User: The target is a TusA family sulfurtransferase from Polymorphobacter: MTGPTLIDARGLRCPWPVLRLARALRDGASVELLSDDPAAAGEVAAFAAGRGLKIIASESAAGSMRFVVGG
The starting design is an antibody Fv: VH: EVQLVESGGGLVQPGGSLRLSCAASGFTLSYYIMHWVRQAPGKGLEWVASISGTGDSTSYADSVKGRFTISADTSKNTAYLQMNSLRAEDTAVYYCARGPGYFTPDTPLTEEDFYWGQGTLVTVSS VL: DIQMTQSPSSLSASVGDRVTITCRASQSIDDFLAWYQQKPGKAPKLLIYSADILQSGVPSRFSGSRSGTDFTLTISSLQPEDFATYYCQQHDESTNELTFGQGTKVEIK

Modelled complex:
């Protein structure tokens, strides 16, 4: 009913941002993920592809990345 | 099927060295965080060391830092724990464990997929 | 470093009793907390991961919960095969270090 669940994973190393994303998606239809690990974009893409999910939004700014993932 | 088989334990004198091996099968080791955890006789579980799936990052418990080195050989799908300057208090069963995986399109999705080997005994005594 | 304080260190209970074991983190951690069962001479066996998710093949009498920095393992109706030592474990997500609780030995009368 509300907007996507927000997961702030800045300061965490991979694979932890994607693990938090996966957990939040278990409980909701879409998730917004923040990360500052440069590997996060590749891992989010691989996770979404492996689960048949869509990356609804993907933005970068000032060494930080924002993804909205759902399906 | 996922398996982890530790080997290389044995009896060694204080100040000696041993190298433990953790042979992995049923998965590609480089896609996972690998850990060594030890348990002294009659005591609890104690984390020893971790290595990232890429091999780029390692972490060590303070009690072993500078003496132990964790490593991995992807061509053999095997992790190692090199133990130098061994002390009596290092006597324990040493387990390797597979922690969370780095996601790739060909990696099975596992969120908290901790698998443990059966352990190998290291005894340090004079 | 994060400390996990587990209580009690031991307990004795009868078959059918409800048993509760608690781990307290010294600072805020995420839900990446696991519970293990270990029987003598065996490797630890994962029961609960992500604080409250039951591992495949584990009986439903086991459950996990969280309140703030307190994490709880509950056995709703203790069975003879449940005598063992139980450990909580957290994974530090910024360093990939592990921390175990001290363990709780459960004895069955």
């Amino acid at each position: 009913m509300t907007g996507p669940t927000l997961i702030d994973a800045r300061g965490l190393r991979c694979p932890w941002p994607v693990l938090r994303l996966a957990r939040a998606l278990r409980d909701g239809a879409s998730v917004e993920l923040l990360s500052d690990d440069p590997a996060a974009a590749g891992e989010v893409a691989a996770f979404a592809a492996g689960r048949g999910l869509k990356i609804i939004a993907s933005e970068s700014a000032a060494g930080s990345m924002r993804f909205v993932v759902g399906g | 099927e996922v398996q982890l088989v530790e080997s290389g334990g044995g009896l060694v004198q204080p100040g000696g060295s041993l190298r433990l091996s953790c042979a992995a099968s049923g998965f590609t080791l480089s896609y996972y965080i690998m850990h060594w955890v030890r348990q002294a006789p009659g005591k609890g579980l104690e984390w020893v060391a971790s290595i990232s799936g890429t091999g780029d990052s390692t972490s060590y418990a303070d009690s072993v830092k500078g003496r132990f080195t964790i490593s991995a050989d992807t061509s053999k799908n095997t992790a190692y724990l090199q133990m130098n300057s061994l002390r009596a208090e290092d006597t324990a069963v040493y387990y390797c464990a597979r922690g969370p995986g780095y996601f790739t399109p060909d990696t099975p999705l596992t969120e908290e997929d901790f698998y443990w080997g059966q352990g190998t005994l290291v005894t340090v005594s004079s | 470093d994060i400390q996990m304080t587990q209580s009690p260190s031991s307990l004795s209970a009868s078959v059918g009793d409800r048993v509760t074991i608690t781990c307290r983190a010294s600072q805020s951690i995420d839900d990446f907390l696991a519970w293990y069962q270990q029987k003598p001479g065996k490797a630890p066996k994962l029961l609960i991961y992500s604080a409250d998710i039951l591992q495949s093949g584990v009986p439903s009498r086991f459950s996990g919960s969280r309140s703030g920095t307190d994490f709880t393992l509950t056995i709703s109706s203790l069975q003879p095969e449940d005598f063992a030592t139980y450990y909580c474990q957290q994974h530090d997500e910024s360093t990939n270090e592990l921390t175990f609780g001290q363990g709780t030995k459960v004895e069955i009368k």
How does it sit?

Expert: Its heavy chain (HC) and light chain (LC) meet a mostly helical surface. HC CDR-H3 lies against target P15, W16, V18, L19, E43 and F47, while the LC loops reach W16 and the arginines R13, R20, R23 and R26. Numbering runs sequentially along each chain, and residues without HC or LC belong to the target. All structures are modeled, and every verdict on binding is a prediction from those models, not a measurement.

User: What does HC F103Y do in the first round?

Expert: Predicted binding is essentially unchanged, so it is not kept. This CDR-H3 ring still meets V18 and F47, trading L19 for A46. The nonpolar patch seems to tolerate a hydroxyl while the ring remains.

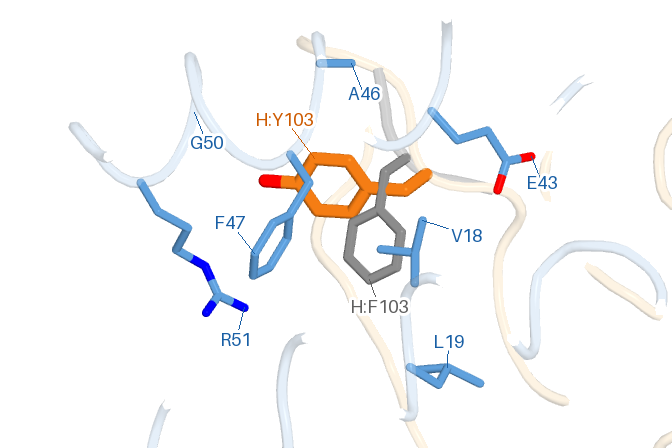
HC F103Y near V18, L19, A46 and F47, with the old side chain gray, the new one orange and target residues blue. Dashes in these pictures mark polar contacts in a single prediction; some don't hold up in repeat predictions, and the text doesn't count them.

User: And LC I53E, in CDR-L2?

Expert: The calculation has no real preference, and LC I53 stays. Glutamate keeps the contact with R26 and adds a salt bridge, whose benefit may be offset by the cost of shedding water.

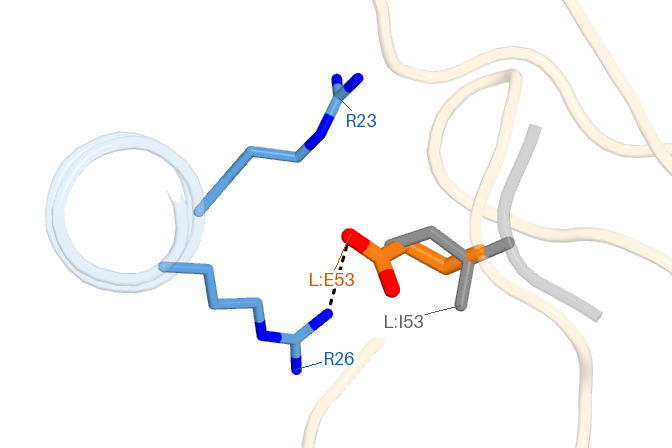
LC I53E with target R23 and R26.

User: What about HC P100G?

Expert: Predicted binding is reduced. The CDR-H3 proline rests against W16 and L19, whereas the glycine variant cannot be placed reliably. Glycine probably costs both nonpolar surface and loop stiffness.

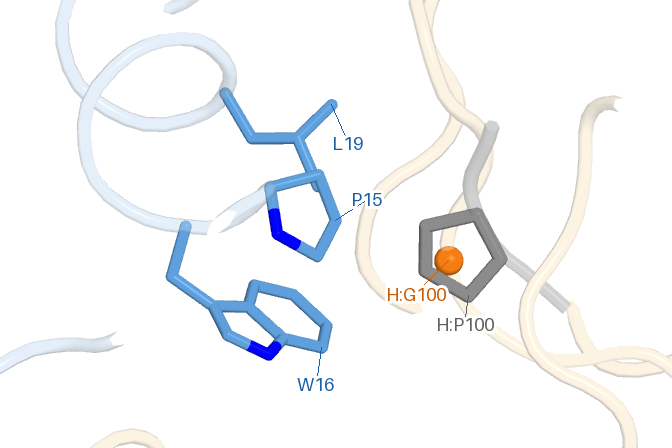
HC P100G with target P15, W16 and L19.

User: How does LC N96M fare?

Expert: It is expected to be a weaker binder. The CDR-L3 asparagine hydrogen-bonds to W16, and methionine is a poor substitute for an amide. That may explain the result, though the new pose is uncertain.

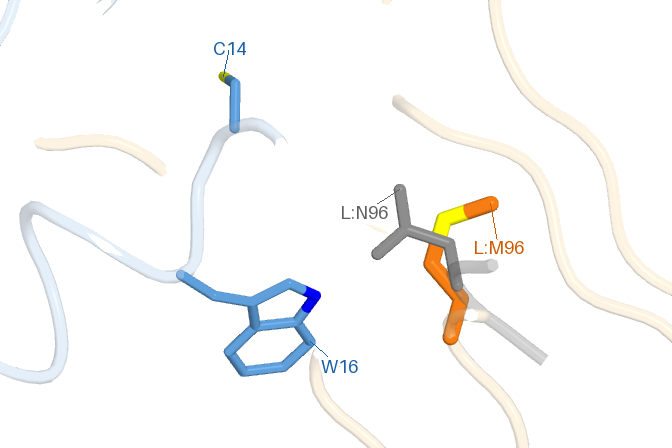
LC N96M with target C14 and W16.

User: And LC E93I, in the same loop?

Expert: The calculation disfavors it. Glutamate touches L12 and W16, forms a salt bridge with R20 and makes a backbone hydrogen bond with R13. Isoleucine yields no dependable pose; its branched, nonpolar shape may suit the spot poorly.

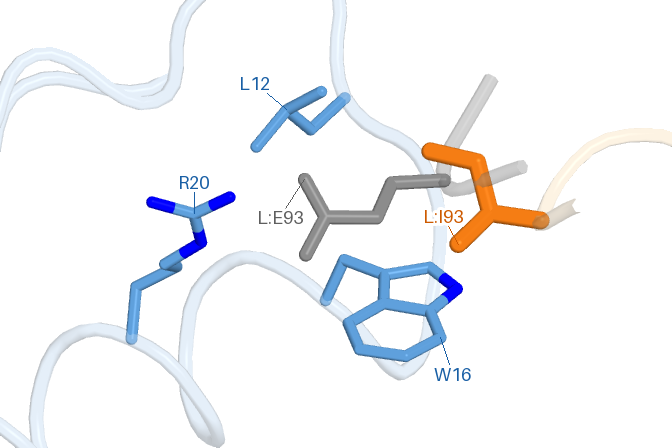
LC E93I with target L12, W16 and R20.

User: What happens with HC F103R?

Expert: Predicted binding is reduced. Arginine brings a charge where phenylalanine meets nonpolar V18, L19 and F47. That is a plausible mismatch, although the modeled complex is too uncertain to confirm it.

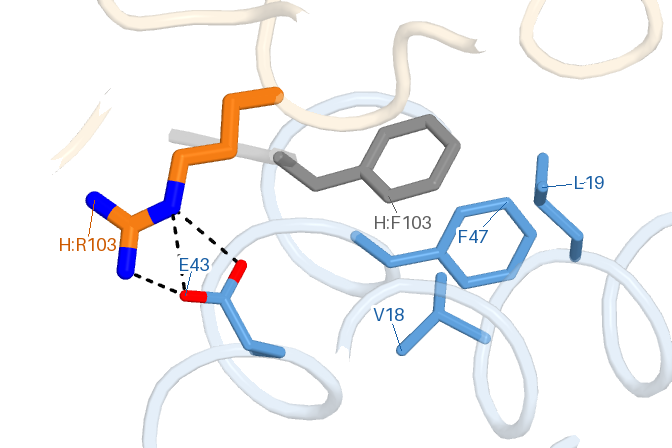
HC F103R with target V18, L19, E43 and F47.

User: What about LC S50A?

Expert: Predicted binding stays about level, and the change is dropped. The CDR-L2 serine hydrogen-bonds to R23, which alanine only grazes, and LC D30 stops packing against R20. Neither contact appears essential.

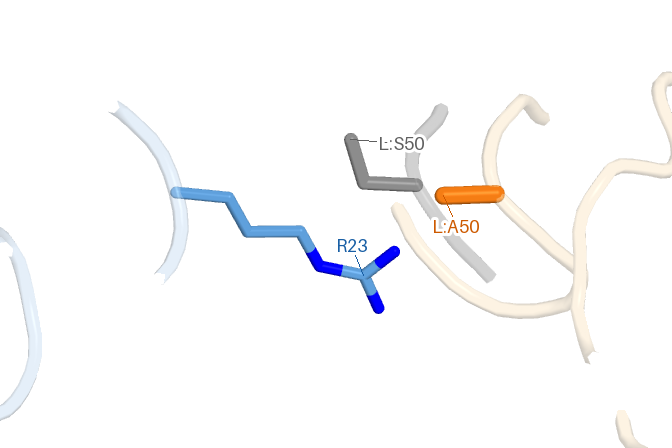
LC S50A with target R23.

User: And HC E111L?

Expert: It is expected to bind about as well, so it is not adopted. This CDR-H3 glutamate only brushes L19, A22 and R23, and leucine brushes L19 and A22, probably too lightly to gain from being nonpolar. LC E93 also loses its backbone bond with R13.

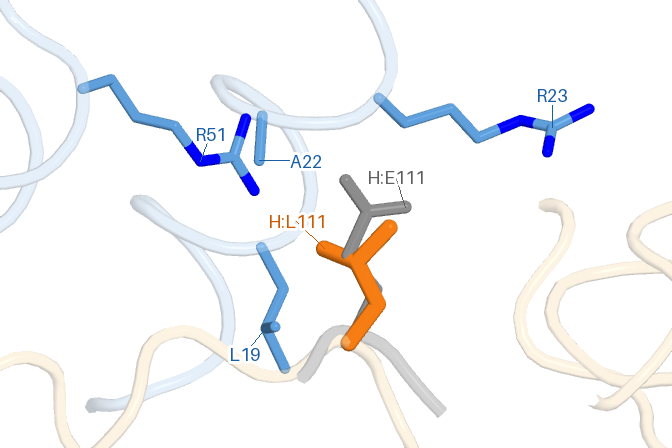
HC E111L with target L19, A22, R23 and R51.

User: How does LC E93S compare?

Expert: Predicted binding is roughly unchanged, and glutamate stays. Serine cannot form the R20 salt bridge, so isoleucine's setback may reflect shape or polarity more than lost charge. This pose is also unreliable, leaving that reading tentative.

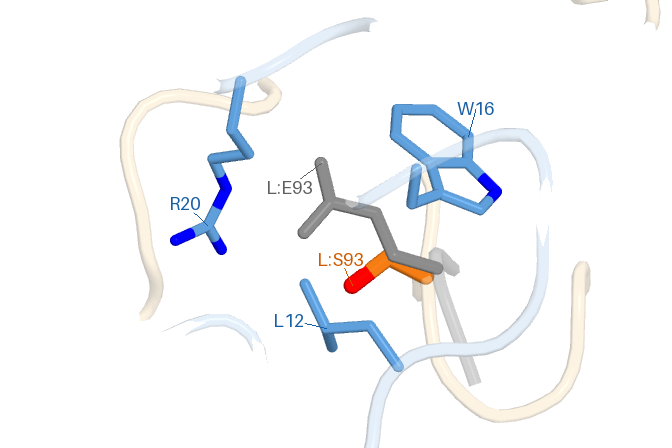
LC E93S with target L12, W16 and R20.

User: What does LC D30S do?

Expert: Predicted binding is improved, making this the best design so far. The CDR-L1 aspartate forms a salt bridge with R20, while serine has no lasting contact. Elsewhere, HC I33 gains contact with W16, the LC E93 backbone hydrogen-bonds to W16, and LC D52 pairs with R26. Hydrogen bonds from HC S57 and LC E93 to R13, and from HC Y102 to C14, disappear. The gain may come from settling more closely around W16.

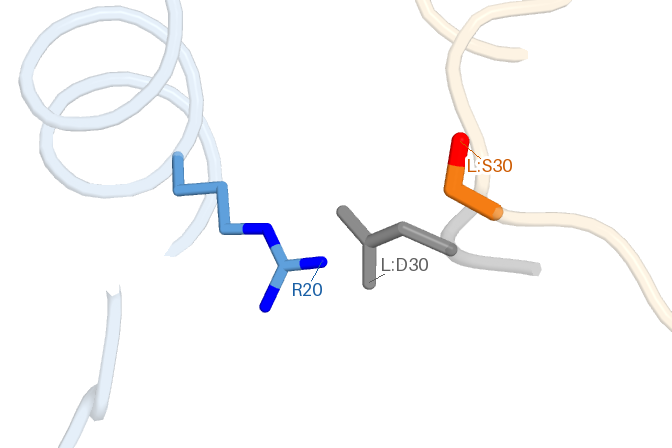
LC D30S with target R20.

User: With that carried forward, what about HC Y102G?

Expert: The calculation rates it about equal, so tyrosine stays. In this background the CDR-H3 ring lies against just C14, and glycine makes no consistent contact. The ring apparently contributes little here.

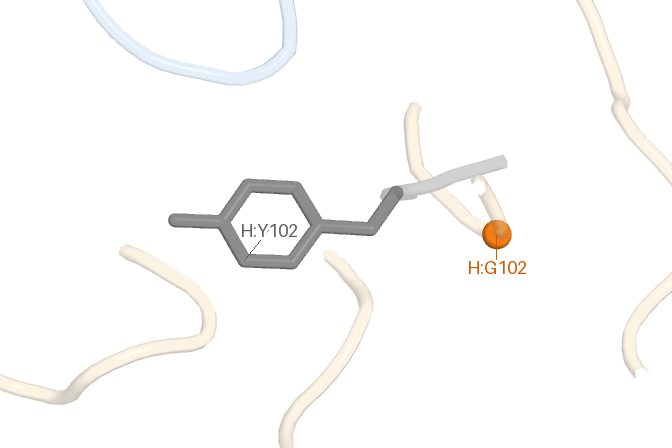
HC Y102G, with the old binder laid onto the new pose and no target residue close enough to draw.

User: And its neighbor, HC G101M?

Expert: It is expected to be a much weaker binder. Glycine only skims P15, and methionine leaves no trustworthy pose. There may be no room for a side chain, or the loop may need glycine's backbone freedom.

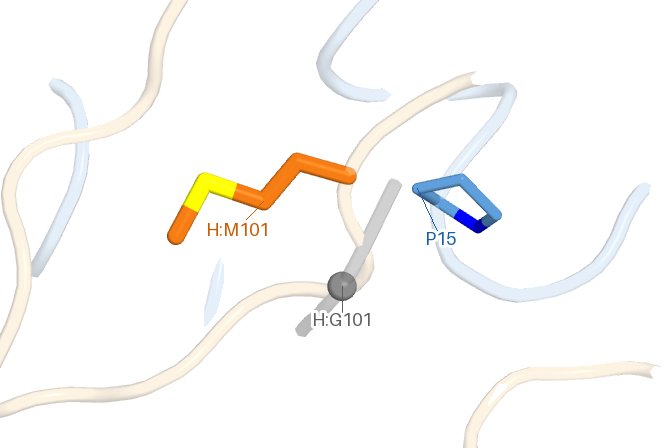
HC G101M with target P15.

User: What about HC G55R, in CDR-H2?

Expert: It is favored by the calculation and joins LC D30S in the best design so far. Neither glycine nor arginine holds a stable target contact, and the LC D52 salt bridge to R26 is lost. The contacts do not explain this gain.

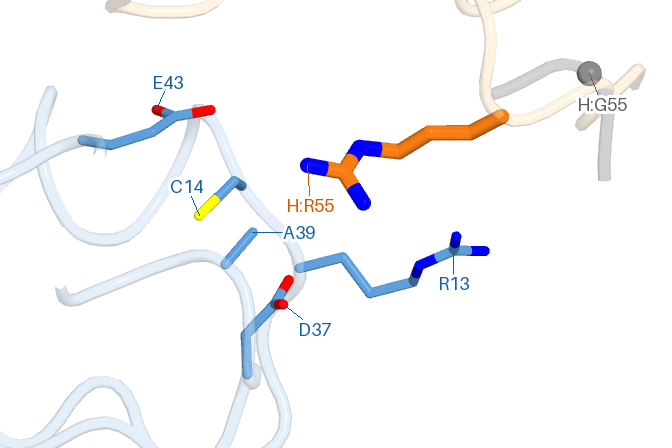
HC G55R with target R13, C14, D37, A39 and E43.

User: How does LC N96K fare on that design?

Expert: Predicted binding is sharply reduced, and the pose becomes uncertain. Like methionine, lysine replaces the short amide bonded to W16 with a long side chain. It also adds positive charge near an arginine-rich surface, which may compound the problem.

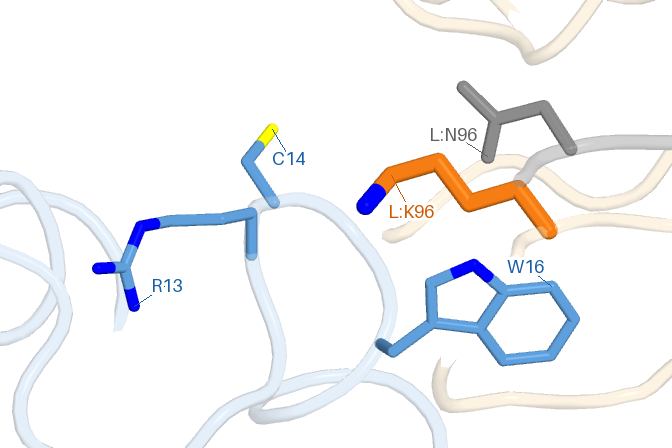
LC N96K with target R13, C14 and W16.

User: And LC F32D?

Expert: The calculation strongly disfavors it. The CDR-L1 ring spans W16, L19 and R20, while aspartate gives no convincing placement. A small acid presumably cannot replace that broad nonpolar contact, even beside an arginine.

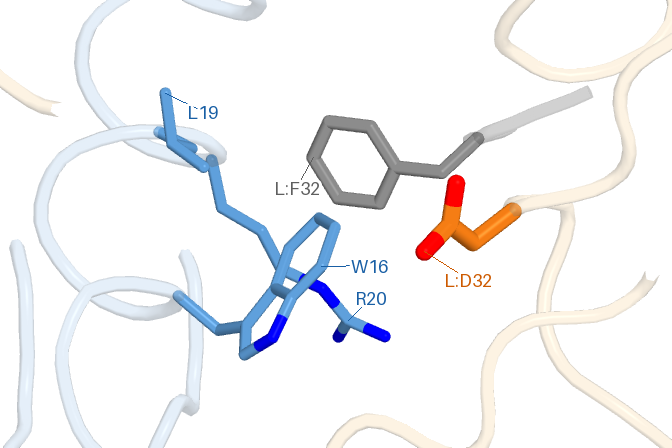
LC F32D with target W16, L19 and R20.

User: What does HC F103D do?

Expert: A weaker binder is expected. Phenylalanine now meets V18, L19, E43 and F47, with a backbone hydrogen bond to E43; aspartate maintains none of this. The pose shifts, restoring hydrogen bonds to R13 but separating LC F32 from L19 and LC D52 from R23. Together with the tyrosine and arginine variants, this suggests the patch prefers a ring to either charge.

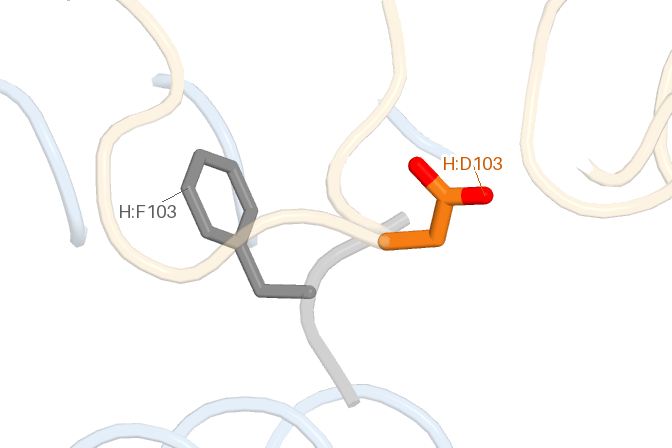
HC F103D, with the old binder laid onto the new pose and no target residue close enough to draw.

User: What about HC Y102L?

Expert: Predicted binding is reduced. Tyrosine here touches C14, P15 and E43, but leucine keeps only E43. Hydrogen bonds to R13 form, while the HC I33 contact and LC E93 backbone bond with W16 vanish. Since glycine was tolerated in an earlier background, that rearrangement may matter more than losing the ring.

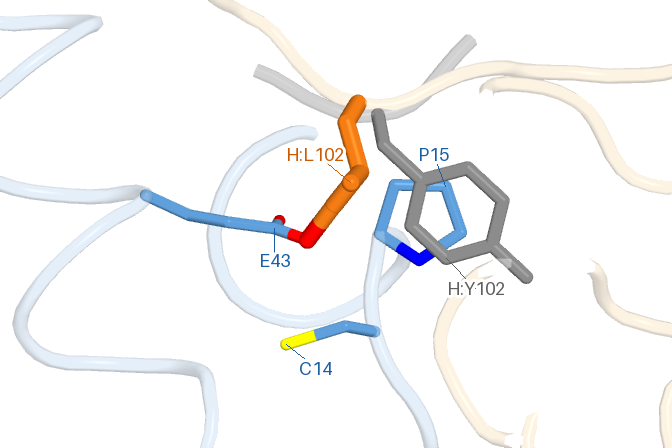
HC Y102L with target C14, P15 and E43.

User: And HC Y102H?

Expert: It is expected to be a stronger binder and is kept. Histidine preserves the contacts with C14, P15 and E43 and adds a hydrogen bond to E43, while HC P108 gains contact with G50. Its compact, polar ring seems well suited to sitting beside that acid.

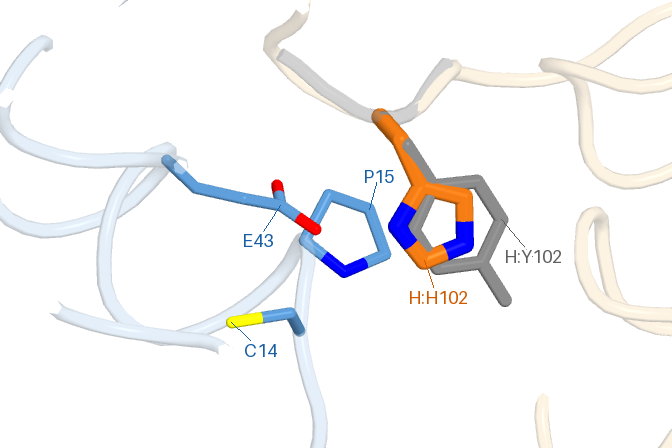
HC Y102H with target C14, P15 and E43.

User: Which design is best overall?

Expert: The one combining LC D30S, HC G55R and HC Y102H. Its predicted binding is greatly improved over the start, with moderate confidence in the modeled interface.
Its sequence is: VH: EVQLVESGGGLVQPGGSLRLSCAASGFTLSYYIMHWVRQAPGKGLEWVASISGTRDSTSYADSVKGRFTISADTSKNTAYLQMNSLRAEDTAVYYCARGPGHFTPDTPLTEEDFYWGQGTLVTVSS VL: DIQMTQSPSSLSASVGDRVTITCRASQSISDFLAWYQQKPGKAPKLLIYSADILQSGVPSRFSGSRSGTDFTLTISSLQPEDFATYYCQQHDESTNELTFGQGTKVEIK

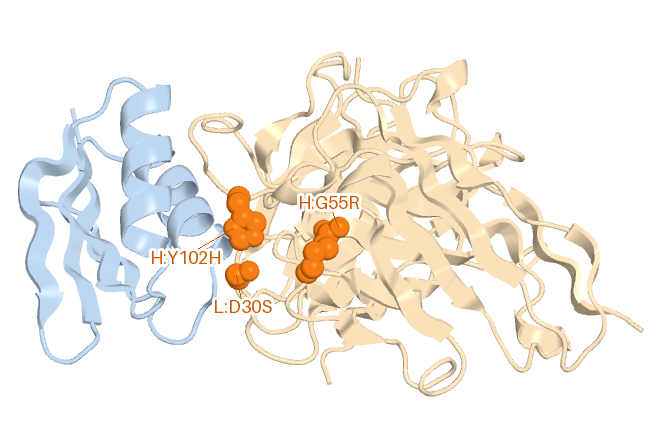
The whole final complex, with the target pale blue, the binder pale orange and side chains that differ from the start as orange spheres.

User: What does this target want from a binder?

Expert: The predictions favor close coverage of W16 and the nonpolar surface formed by P15, V18, L19 and F47. That means aromatic rings at LC 32 and HC 103, proline at HC 100, glycine at HC 101 and a short amide at LC 96 to hydrogen-bond with W16. HC I33, LC H91 and LC E93 also surround W16. Histidine at HC 102 suits E43, and the calculation prefers serine at LC 30 and, for unclear reasons, arginine at HC 55.

Binder acids pair with R13, R20, R23 and R26 in the final model, but more salt bridges need not help: adding one at LC 53 is neutral, and giving one up at LC 30 is favored. The predictions argue against charge at HC 103, aspartate at LC 32, long side chains at LC 96, bulk at HC 101, isoleucine at LC 93 and leucine at HC 102.